# Exploring a nanobody's interface with a Kazal-like domain

The target is a Kazal-like domain-containing protein, or possibly one domain of it: MSRAPVAEGGMCGGIAGFQCGEGLSCVMPAGACKTVADASGICRKRPQACTMDYRPVCGCDGKTYGNACSAAGQGVSVAHEGECKAS

The starting binder is a nanobody (VHH): QVQLQESGGGSVQAGGSLRLSCVASGSISSILIRDWYRQAPGKQRELVAGIDRGGVTQYGDFVKGRFTISRDNAKNTVYLQMDSLKPEDTAVYYCAAVVPKSYILILLYWGHGTQVTVSS

Modelled complex:
């Protein structure tokens, strides 16, 4: 039988490939894409709009986002807090 | 702020067993997932096992039923029971905790690691 979708706040990703339910995305811990294989995340509601706060993060795609909400809105996990480094 | 301390590592012959423990302290009520990772020299850290608040578990493919994650909430401790150990399991084993900084930004806290050595 198929695995049931994971509810908000539940464990997603990892080796098991747990998938989040409708309207949710699997948020990975900051830095996991750079340091560990097959990290687990947490299912969170996908943001529809974000505040204008500038608290930048560097996405795992190498792009700087103005805040973590903006990265999540694009489906991008966070590599680290702060802007991406030029080099 | 979460502090993690592993124990129970050591040397064992292939086929042997070890039980690792990880005690959490600090803001432990905020922990969403507790994981075990391992890292052999020259390799990336890889997920061994994880358990969430609801008791849902997962394991790395290499585990193949040999390891069991469990927890004792009264002691703020998670365990990794490791049976049928192979030399390939030799690594430093790290306890990790997934903790929210905000709703959408979550962090990974690490213990200091405990060495597991399995000789043939």
């Amino acid at each position: 039988m198929s695995r049931a979708p994971v509810a908000e706040g539940g464990m997603c990703g990892g080796i098991a490939g747990f998938q989040c339910g409708e309207g949710l995305s699997c948020v990975m811990p900051a830095g996991a894409c750079k340091t560990v294989a097959d990290a687990s995340g947490i299912c969170r509601k996908r943001p529809q709009a974000c505040t204008m706060d500038y608290r930048p993060v560097c996405g795992c795609d190498g792009k700087t986002y103005g805040n973590a909400c903006s990265a999540a809105g694009q489906g991008v996990s966070v590599a680290h807090e702060g802007e991406c480094k030029a080099s | 702020q979460v502090q993690l301390q592993e124990s129970g590592g050591g040397s064992v012959q292939a086929g042997g067993s070890l039980r690792l423990s990880c005690v959490a302290s600090g803001s432990i009520s905020s922990i969403l997932i507790r994981d075990w990772y391992r890292q052999a020299p020259g390799k990336q850290r890889e997920l061994v096992a994880g358990i969430d608040r609801g008791g849902v578990t997962q394991y790395g493919d290499f585990v193949k039923g040999r390891f069991t994650i469990s927890r004792d909430n009264a002691k703020n401790t998670v365990y990794l029971q490791m049976d049928s150990l192979k030399p390939e399991d030799t690594a430093v084993y790290y306890c990790a905790a997934v903790v929210p900084k905000s709703y959408i930004l979550i962090l990974l806290y690490w213990g200091h690691g405990t060495q597991v050595t399995v000789s043939s």

Residues are numbered sequentially along each chain, not by an antibody scheme. Every structure and binding outcome here is computed, and nothing has been measured.

The nanobody spreads across several parts of the target. Its first two binding loops, CDR1 and CDR2, cover a patch formed by target Met11, Phe18 and Ile42. The third, CDR3, meets target Glu8, Pro29, Arg44 and Glu81, along with a helix carrying Ala68 and Ala72. The framework lies against a target loop at Val36 and Ala37.

Each mutant makes one replacement in the current lead, the best design so far, and is compared with it.

## Aspartate 52 to tyrosine

Which is predicted to bind more tightly, the aspartate 52 to tyrosine mutant or the starting design? The starting design, by a wide margin.

In the binder's CDR2, Asp52 rests against target Met11 and hydrogen-bonds to its backbone. The mutant cannot be placed reliably on the target, so its contacts are unknown. A bulky ring may simply be unable to stand in for a short polar group so close to the target's main chain. Asp52 stays.

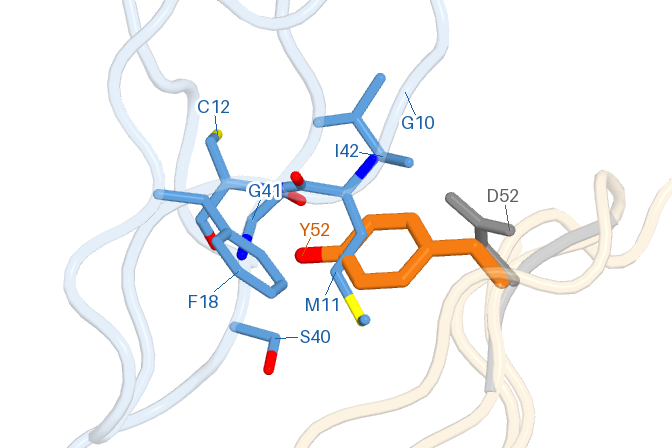
Aspartate 52 to tyrosine, overlaid on the earlier design's pose, with the old side chain in gray, the new one in orange and target residues including Met11, Phe18 and Ile42 in blue. In every panel, a dashed line is a polar contact in that particular model; the text counts only contacts that most of the models share.

## Aspartate 52 to isoleucine

Does changing aspartate 52 to isoleucine affect binding? It seems to: predicted binding weakens.

Isoleucine still touches target Met11, but its hydrocarbon side chain cannot make the hydrogen bond. Nearby, binder Val56 loses contact with target Phe18. Nonpolar contact alone appears insufficient here, and the replacement is dropped.

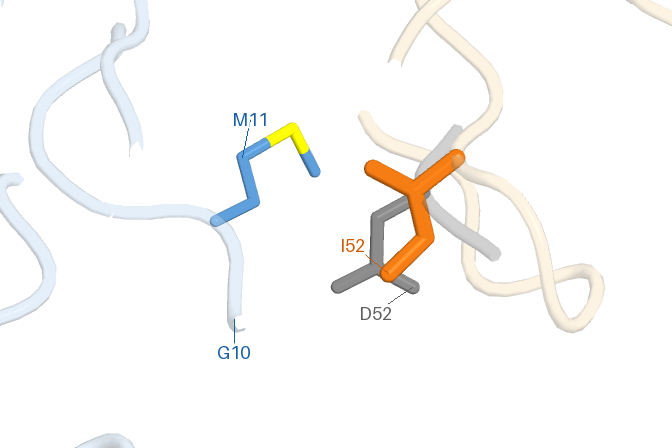
Aspartate 52 to isoleucine, beside target Gly10 and Met11.

## Tyrosine 103 to glutamine

Is the tyrosine 103 to glutamine mutant an improvement over the current lead? No, it is predicted to be a step backward.

Binder Tyr103, in CDR3, lies against target Glu8, Arg44 and Lys45, and hydrogen-bonds to Glu8 and the backbone of Lys45. Glutamine retains only the bond from its own backbone to Arg44. Binder Ser102 gains a backbone bond to target Arg44, and binder Ile104 reaches target Cys69, but these apparently cannot make up for the ring and its hydroxyl. Tyr103 is kept.

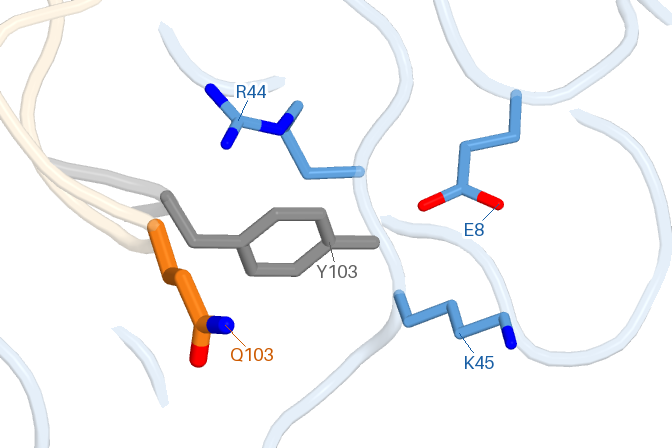
Tyrosine 103 to glutamine, with target Glu8, Arg44 and Lys45.

## Valine 56 to methionine

Which should bind more tightly, the valine 56 to methionine mutant or the current lead? Neither; their predictions look equivalent.

Val56 in the binder's CDR2 touches target Phe18. The longer methionine keeps that contact and also reaches target Met11. Both side chains suit this greasy patch, but the extra contact brings no evident gain, so valine remains.

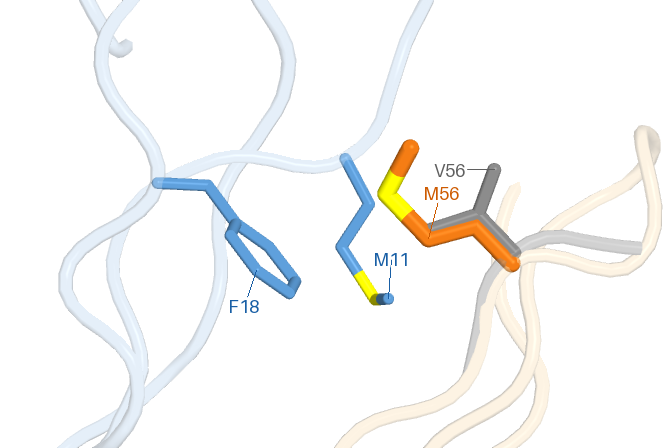
Valine 56 to methionine, near target Met11 and Phe18.

## Isoleucine 104 to phenylalanine

Does replacing isoleucine 104 with phenylalanine make a difference? It seems to: predicted binding improves.

Binder Ile104, in CDR3, touches Ala68 and Ala72 on the target helix. Phenylalanine holds on to both and extends to target Arg44, Pro47 and Cys69. Alanines leave room for a large neighbor, and the ring plausibly fills that space better. Binder Gln44 slips off target Val36, and binder Tyr103 no longer leans on target Lys45, yet the mutant becomes the current lead.

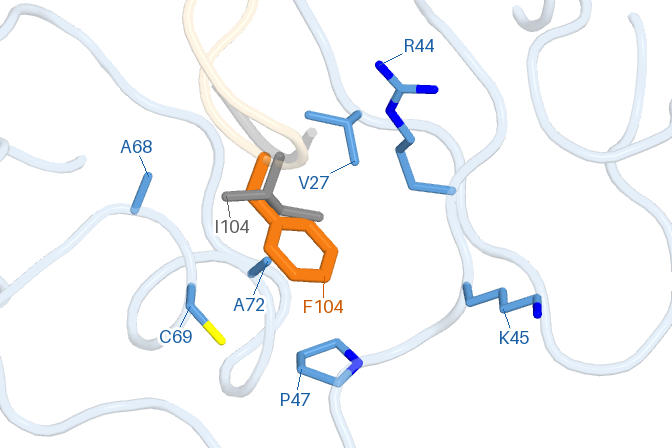
Isoleucine 104 to phenylalanine, among target residues including Arg44, Pro47, Ala68, Cys69 and Ala72.

## Glutamine 58 to histidine

Does glutamine 58 to histidine improve on the new lead? No, its predicted binding is on par.

In the current lead, CDR2's Gln58 touches target Met11 and Phe18, and hydrogen-bonds to target Ser40 and the backbones of Ile15 and Ala16. Histidine gives up those backbone bonds, keeps the rest and settles against Ser40.

Binder Ile33 and Asp35 also engage target Ser40, and binder Gln44 returns to target Val36, while binder Leu47 leaves target Ile15. Gains and losses seem to cancel, and Gln58 stays.

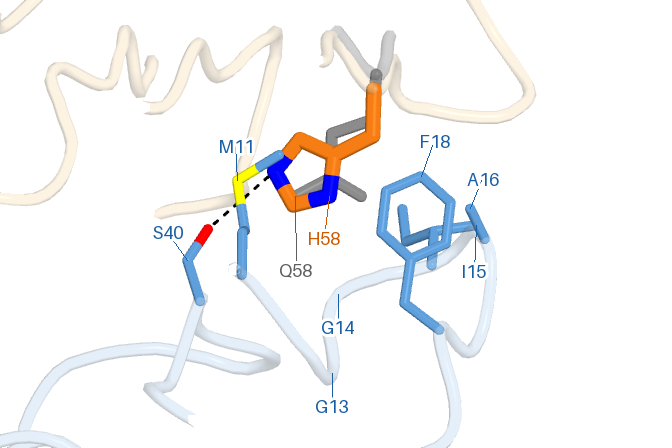
Glutamine 58 to histidine, with target residues including Met11, Ile15, Ala16, Phe18 and Ser40.

## Phenylalanine 104 to leucine

Between the phenylalanine 104 to leucine mutant and the current lead, which binds more tightly? Neither, according to the predictions.

Leucine covers target Arg44, Pro47, Cys69 and Ala72, missing only Ala68. Elsewhere, binder Gln44 regains target Val36 and binder Gln58 loses its bond to target Ser40. An aromatic ring thus seems unnecessary. Since leucine and the original isoleucine are the same size, shape and reach probably matter more than bulk. Phe104 is carried forward.

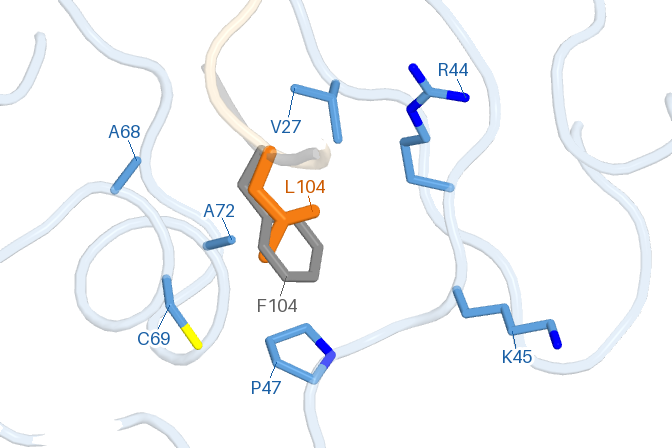
Phenylalanine 104 to leucine, with target residues including Arg44, Pro47, Ala68, Cys69 and Ala72.

## Lysine 101 to arginine

Does lysine 101 to arginine alter predicted binding? It doesn't appear to.

Lys101 in the binder's CDR3 lies along target Glu81 and forms a salt bridge with it. Arginine loses the close packing but preserves the bridge, which suggests that either positive side chain can serve. The lead keeps its lysine.

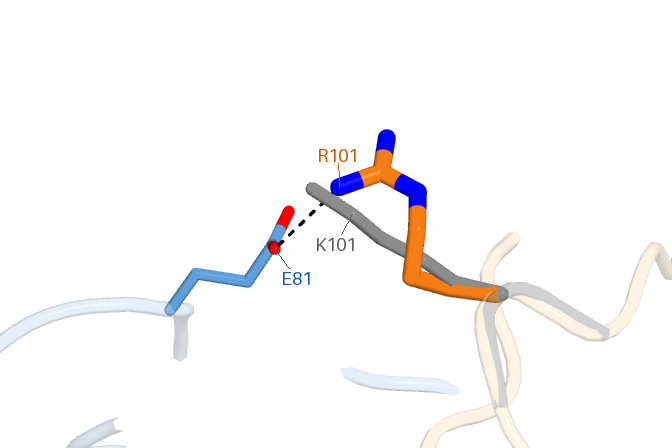
Lysine 101 to arginine, opposite target Glu81.

## Aspartate 52 to isoleucine, alongside Phe104

Is aspartate 52 to isoleucine an improvement now that the binder carries Phe104? No, predicted binding takes a step backward.

Isoleucine touches target Gly10 as well as Met11, and binder Ile106 picks up target Ile42. However, the hydrogen bond to the Met11 backbone disappears, binder Val56 leaves target Phe18, and binder Gln58 loses its bond to target Ala16. The disturbance seems to spread along CDR2, and Asp52 is retained.

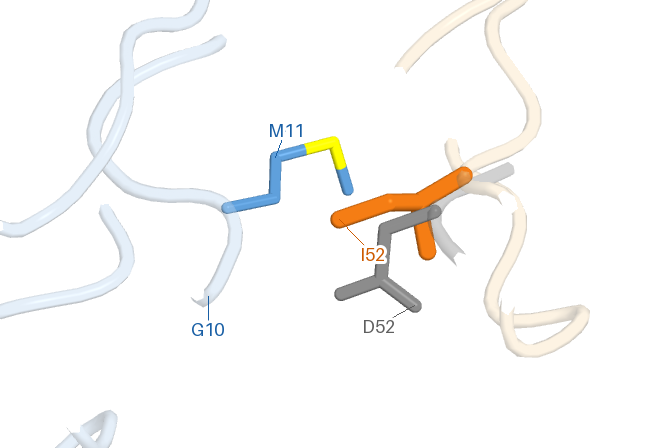
Aspartate 52 to isoleucine in the Phe104 binder, beside target Gly10 and Met11.

## Isoleucine 106 to valine

Which is expected to hold the target more tightly, the isoleucine 106 to valine mutant or the current lead? Neither; they look alike.

Binder Ile106, in CDR3, contacts target Val27 and Pro29 and makes a backbone-to-backbone hydrogen bond with Ala30. The shorter valine loses only Val27, while binder Gln58 gains a contact with target Gly14. The extra carbon looks dispensable, though with nothing gained the lead is unchanged.

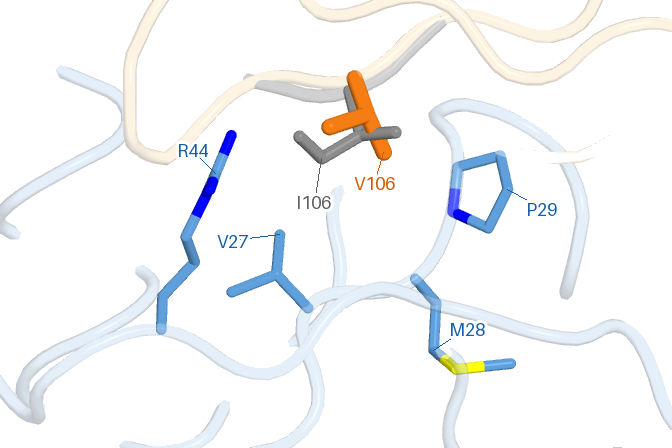
Isoleucine 106 to valine, near target Val27, Met28, Pro29 and Arg44.

## Aspartate 52 to lysine

Does aspartate 52 to lysine change how the nanobody binds? Apparently so: modelled binding weakens.

Lysine lies against target Gly10 and Met11 without making the backbone hydrogen bond. Binder Val56 and Gln58 both lose target Phe18, and Gln58 also loses its bond to target Ala16. Reversing the charge may contribute, but neutral isoleucine suffers too, so the missing bond is the likelier common cause. The replacement is discarded.

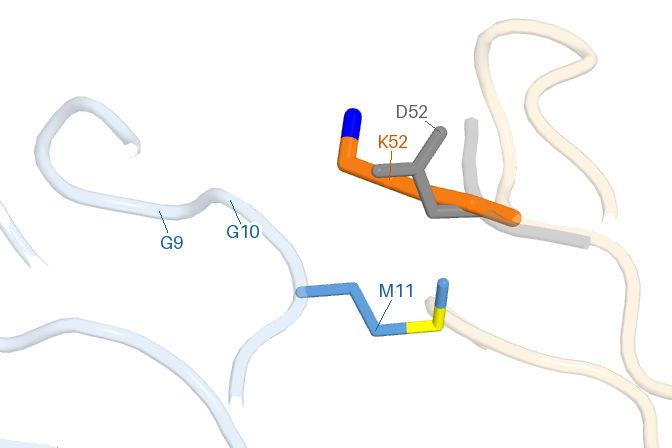
Aspartate 52 to lysine, with target Gly9, Gly10 and Met11.

## Tyrosine 59 to glycine

Is the tyrosine 59 to glycine mutant an improvement over the current lead? Yes, it is predicted to bind better.

The local contacts do not explain this, since either residue at this CDR2 position only grazes target Ile15. The differences appear in the framework. Binder Gln44 now rests on target Val36 and hydrogen-bonds to its backbone, and binder Leu47 forms a backbone-to-backbone bond with target Ala37. Removing the ring may let the framework settle against that loop. This mutant, carrying Gly59 and Phe104, becomes the current lead.

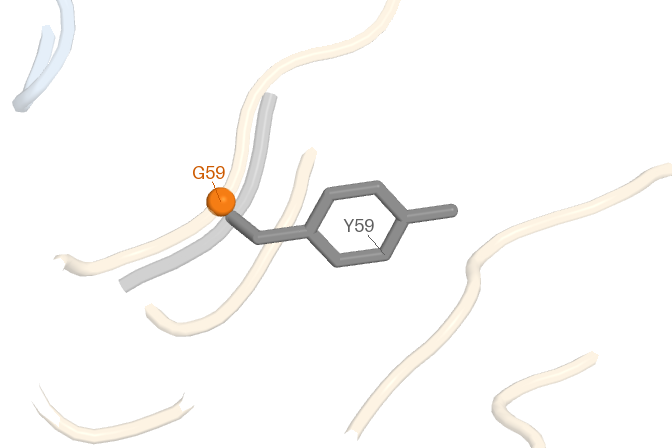
Tyrosine 59 to glycine, with no target residue near enough to be drawn.

## Tyrosine 103 to tryptophan

Which has the tighter predicted binding, the tyrosine 103 to tryptophan mutant or the current lead? The current lead does.

Tryptophan keeps the packing and backbone bond with target Arg44, but loses all contact with Glu8 and the bond to the Lys45 backbone. Binder Gln44 also loses its bond to target Val36. New contacts, from binder Ile33 to target Ser40 and from binder Ile106 to target Met28 and Ile42, do not compensate.

Neither polar glutamine nor aromatic tryptophan matches tyrosine, so the site probably favors a hydroxyl held at the tip of a ring. Tyr103 stays.

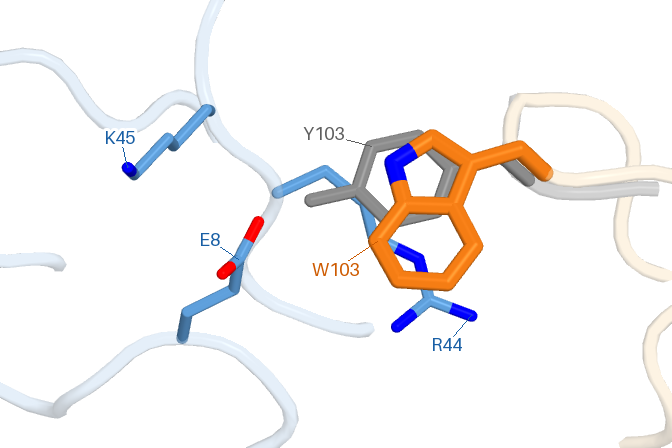
Tyrosine 103 to tryptophan, with target Glu8, Arg44 and Lys45.

## Isoleucine 106 to threonine

Does isoleucine 106 to threonine affect binding? Not appreciably, in the prediction.

In this lead, binder Ile106 leans on target Pro29. The smaller, more polar threonine loses that contact but keeps the main-chain bond with target Ala30, as valine does. The backbone may therefore matter more here than the side chain. Isoleucine remains in the lead.

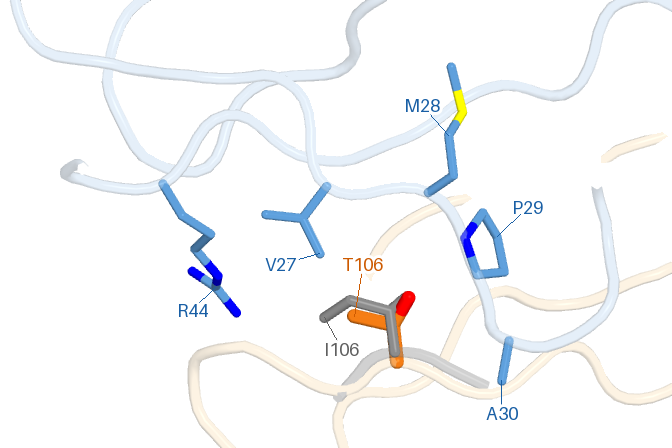
Isoleucine 106 to threonine, near target Val27, Met28, Pro29, Ala30 and Arg44.

## Aspartate 52 to isoleucine, alongside Gly59 and Phe104

Is aspartate 52 to isoleucine an improvement in a binder with both Gly59 and Phe104? No, it is predicted to be a large step backward.

Isoleucine again touches target Gly10 and Met11 and forfeits the hydrogen bond. Binder Leu47 also loses its newly acquired bond to target Ala37, and binder Gln58 loses contact with target Gly14. Giving up part of the framework's hold may explain why the drop is so steep. Asp52 is kept.

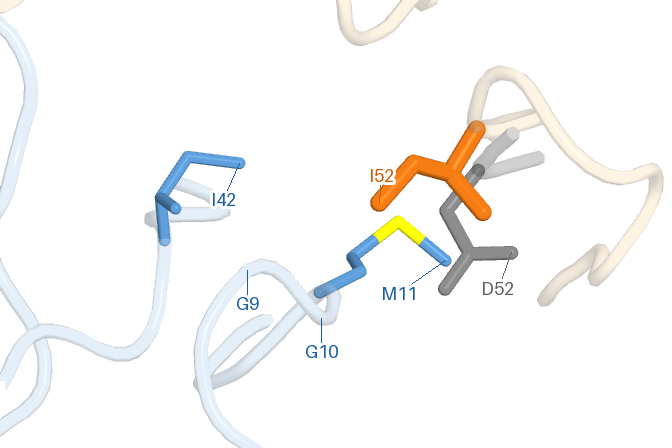
Aspartate 52 to isoleucine in the Gly59 and Phe104 binder, with target Gly9, Gly10, Met11 and Ile42.

## Glycine 59 to threonine

Which binds more tightly, the glycine 59 to threonine mutant or the current lead? Neither; their computed binding looks equivalent.

Like glycine, threonine only brushes target Ile15, and the other contacts are unchanged. This suggests that the earlier gain comes from removing tyrosine, with no special need for glycine's flexibility. The lead keeps Gly59.

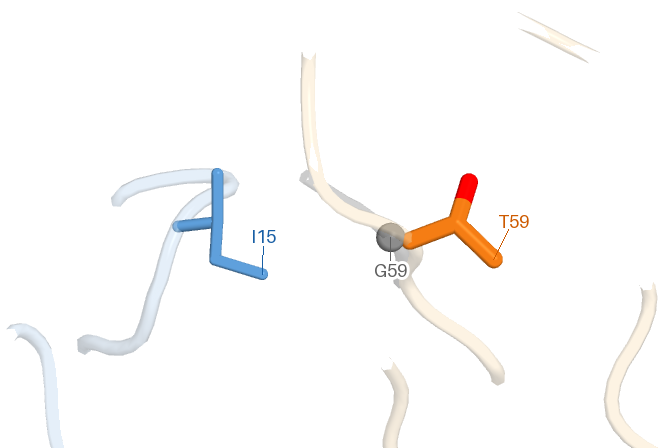
Glycine 59 to threonine, near target Ile15.

## The resulting design

The best design overall is: QVQLQESGGGSVQAGGSLRLSCVASGSISSILIRDWYRQAPGKQRELVAGIDRGGVTQGGDFVKGRFTISRDNAKNTVYLQMDSLKPEDTAVYYCAAVVPKSYFLILLYWGHGTQVTVSS

It carries two replacements, isoleucine 104 to phenylalanine and tyrosine 59 to glycine. It is predicted to bind far better than the starting nanobody, and its interface is modelled with confidence.

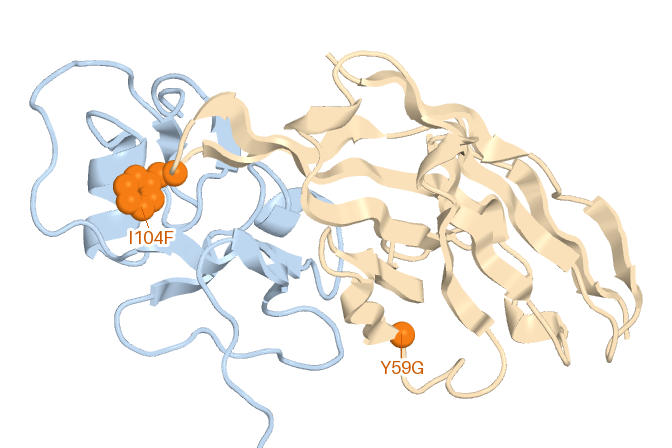
The whole final complex, with the target in pale blue, the binder in pale orange and side chains that differ from the start as orange spheres.

## What this target wants from a binder

The predictions favor two precise polar anchors on the binder. Asp52 hydrogen-bonds to the backbone of target Met11, and Tyr103 links target Glu8, Arg44 and Lys45. At binder position 104, they favor a hydrophobic side chain, phenylalanine or leucine, that reaches from the target helix across to Arg44 and Pro47. At binder position 59, a small residue such as glycine or threonine is preferred, perhaps because it helps the framework meet target Val36 and Ala37.

Other binder positions look more forgiving. Position 56 accepts valine or methionine, 58 accepts glutamine or histidine, and 101 accepts lysine or arginine opposite target Glu81. Position 106 takes isoleucine, valine or threonine, all of which preserve the backbone bond to target Ala30.

The predictions argue against tyrosine, isoleucine or lysine at binder position 52, glutamine or tryptophan at 103, and a return to tyrosine at 59 or isoleucine at 104. Above all, they favor keeping the hydrogen bonds of the two anchors, since added packing does not make up for their loss in any of these mutants.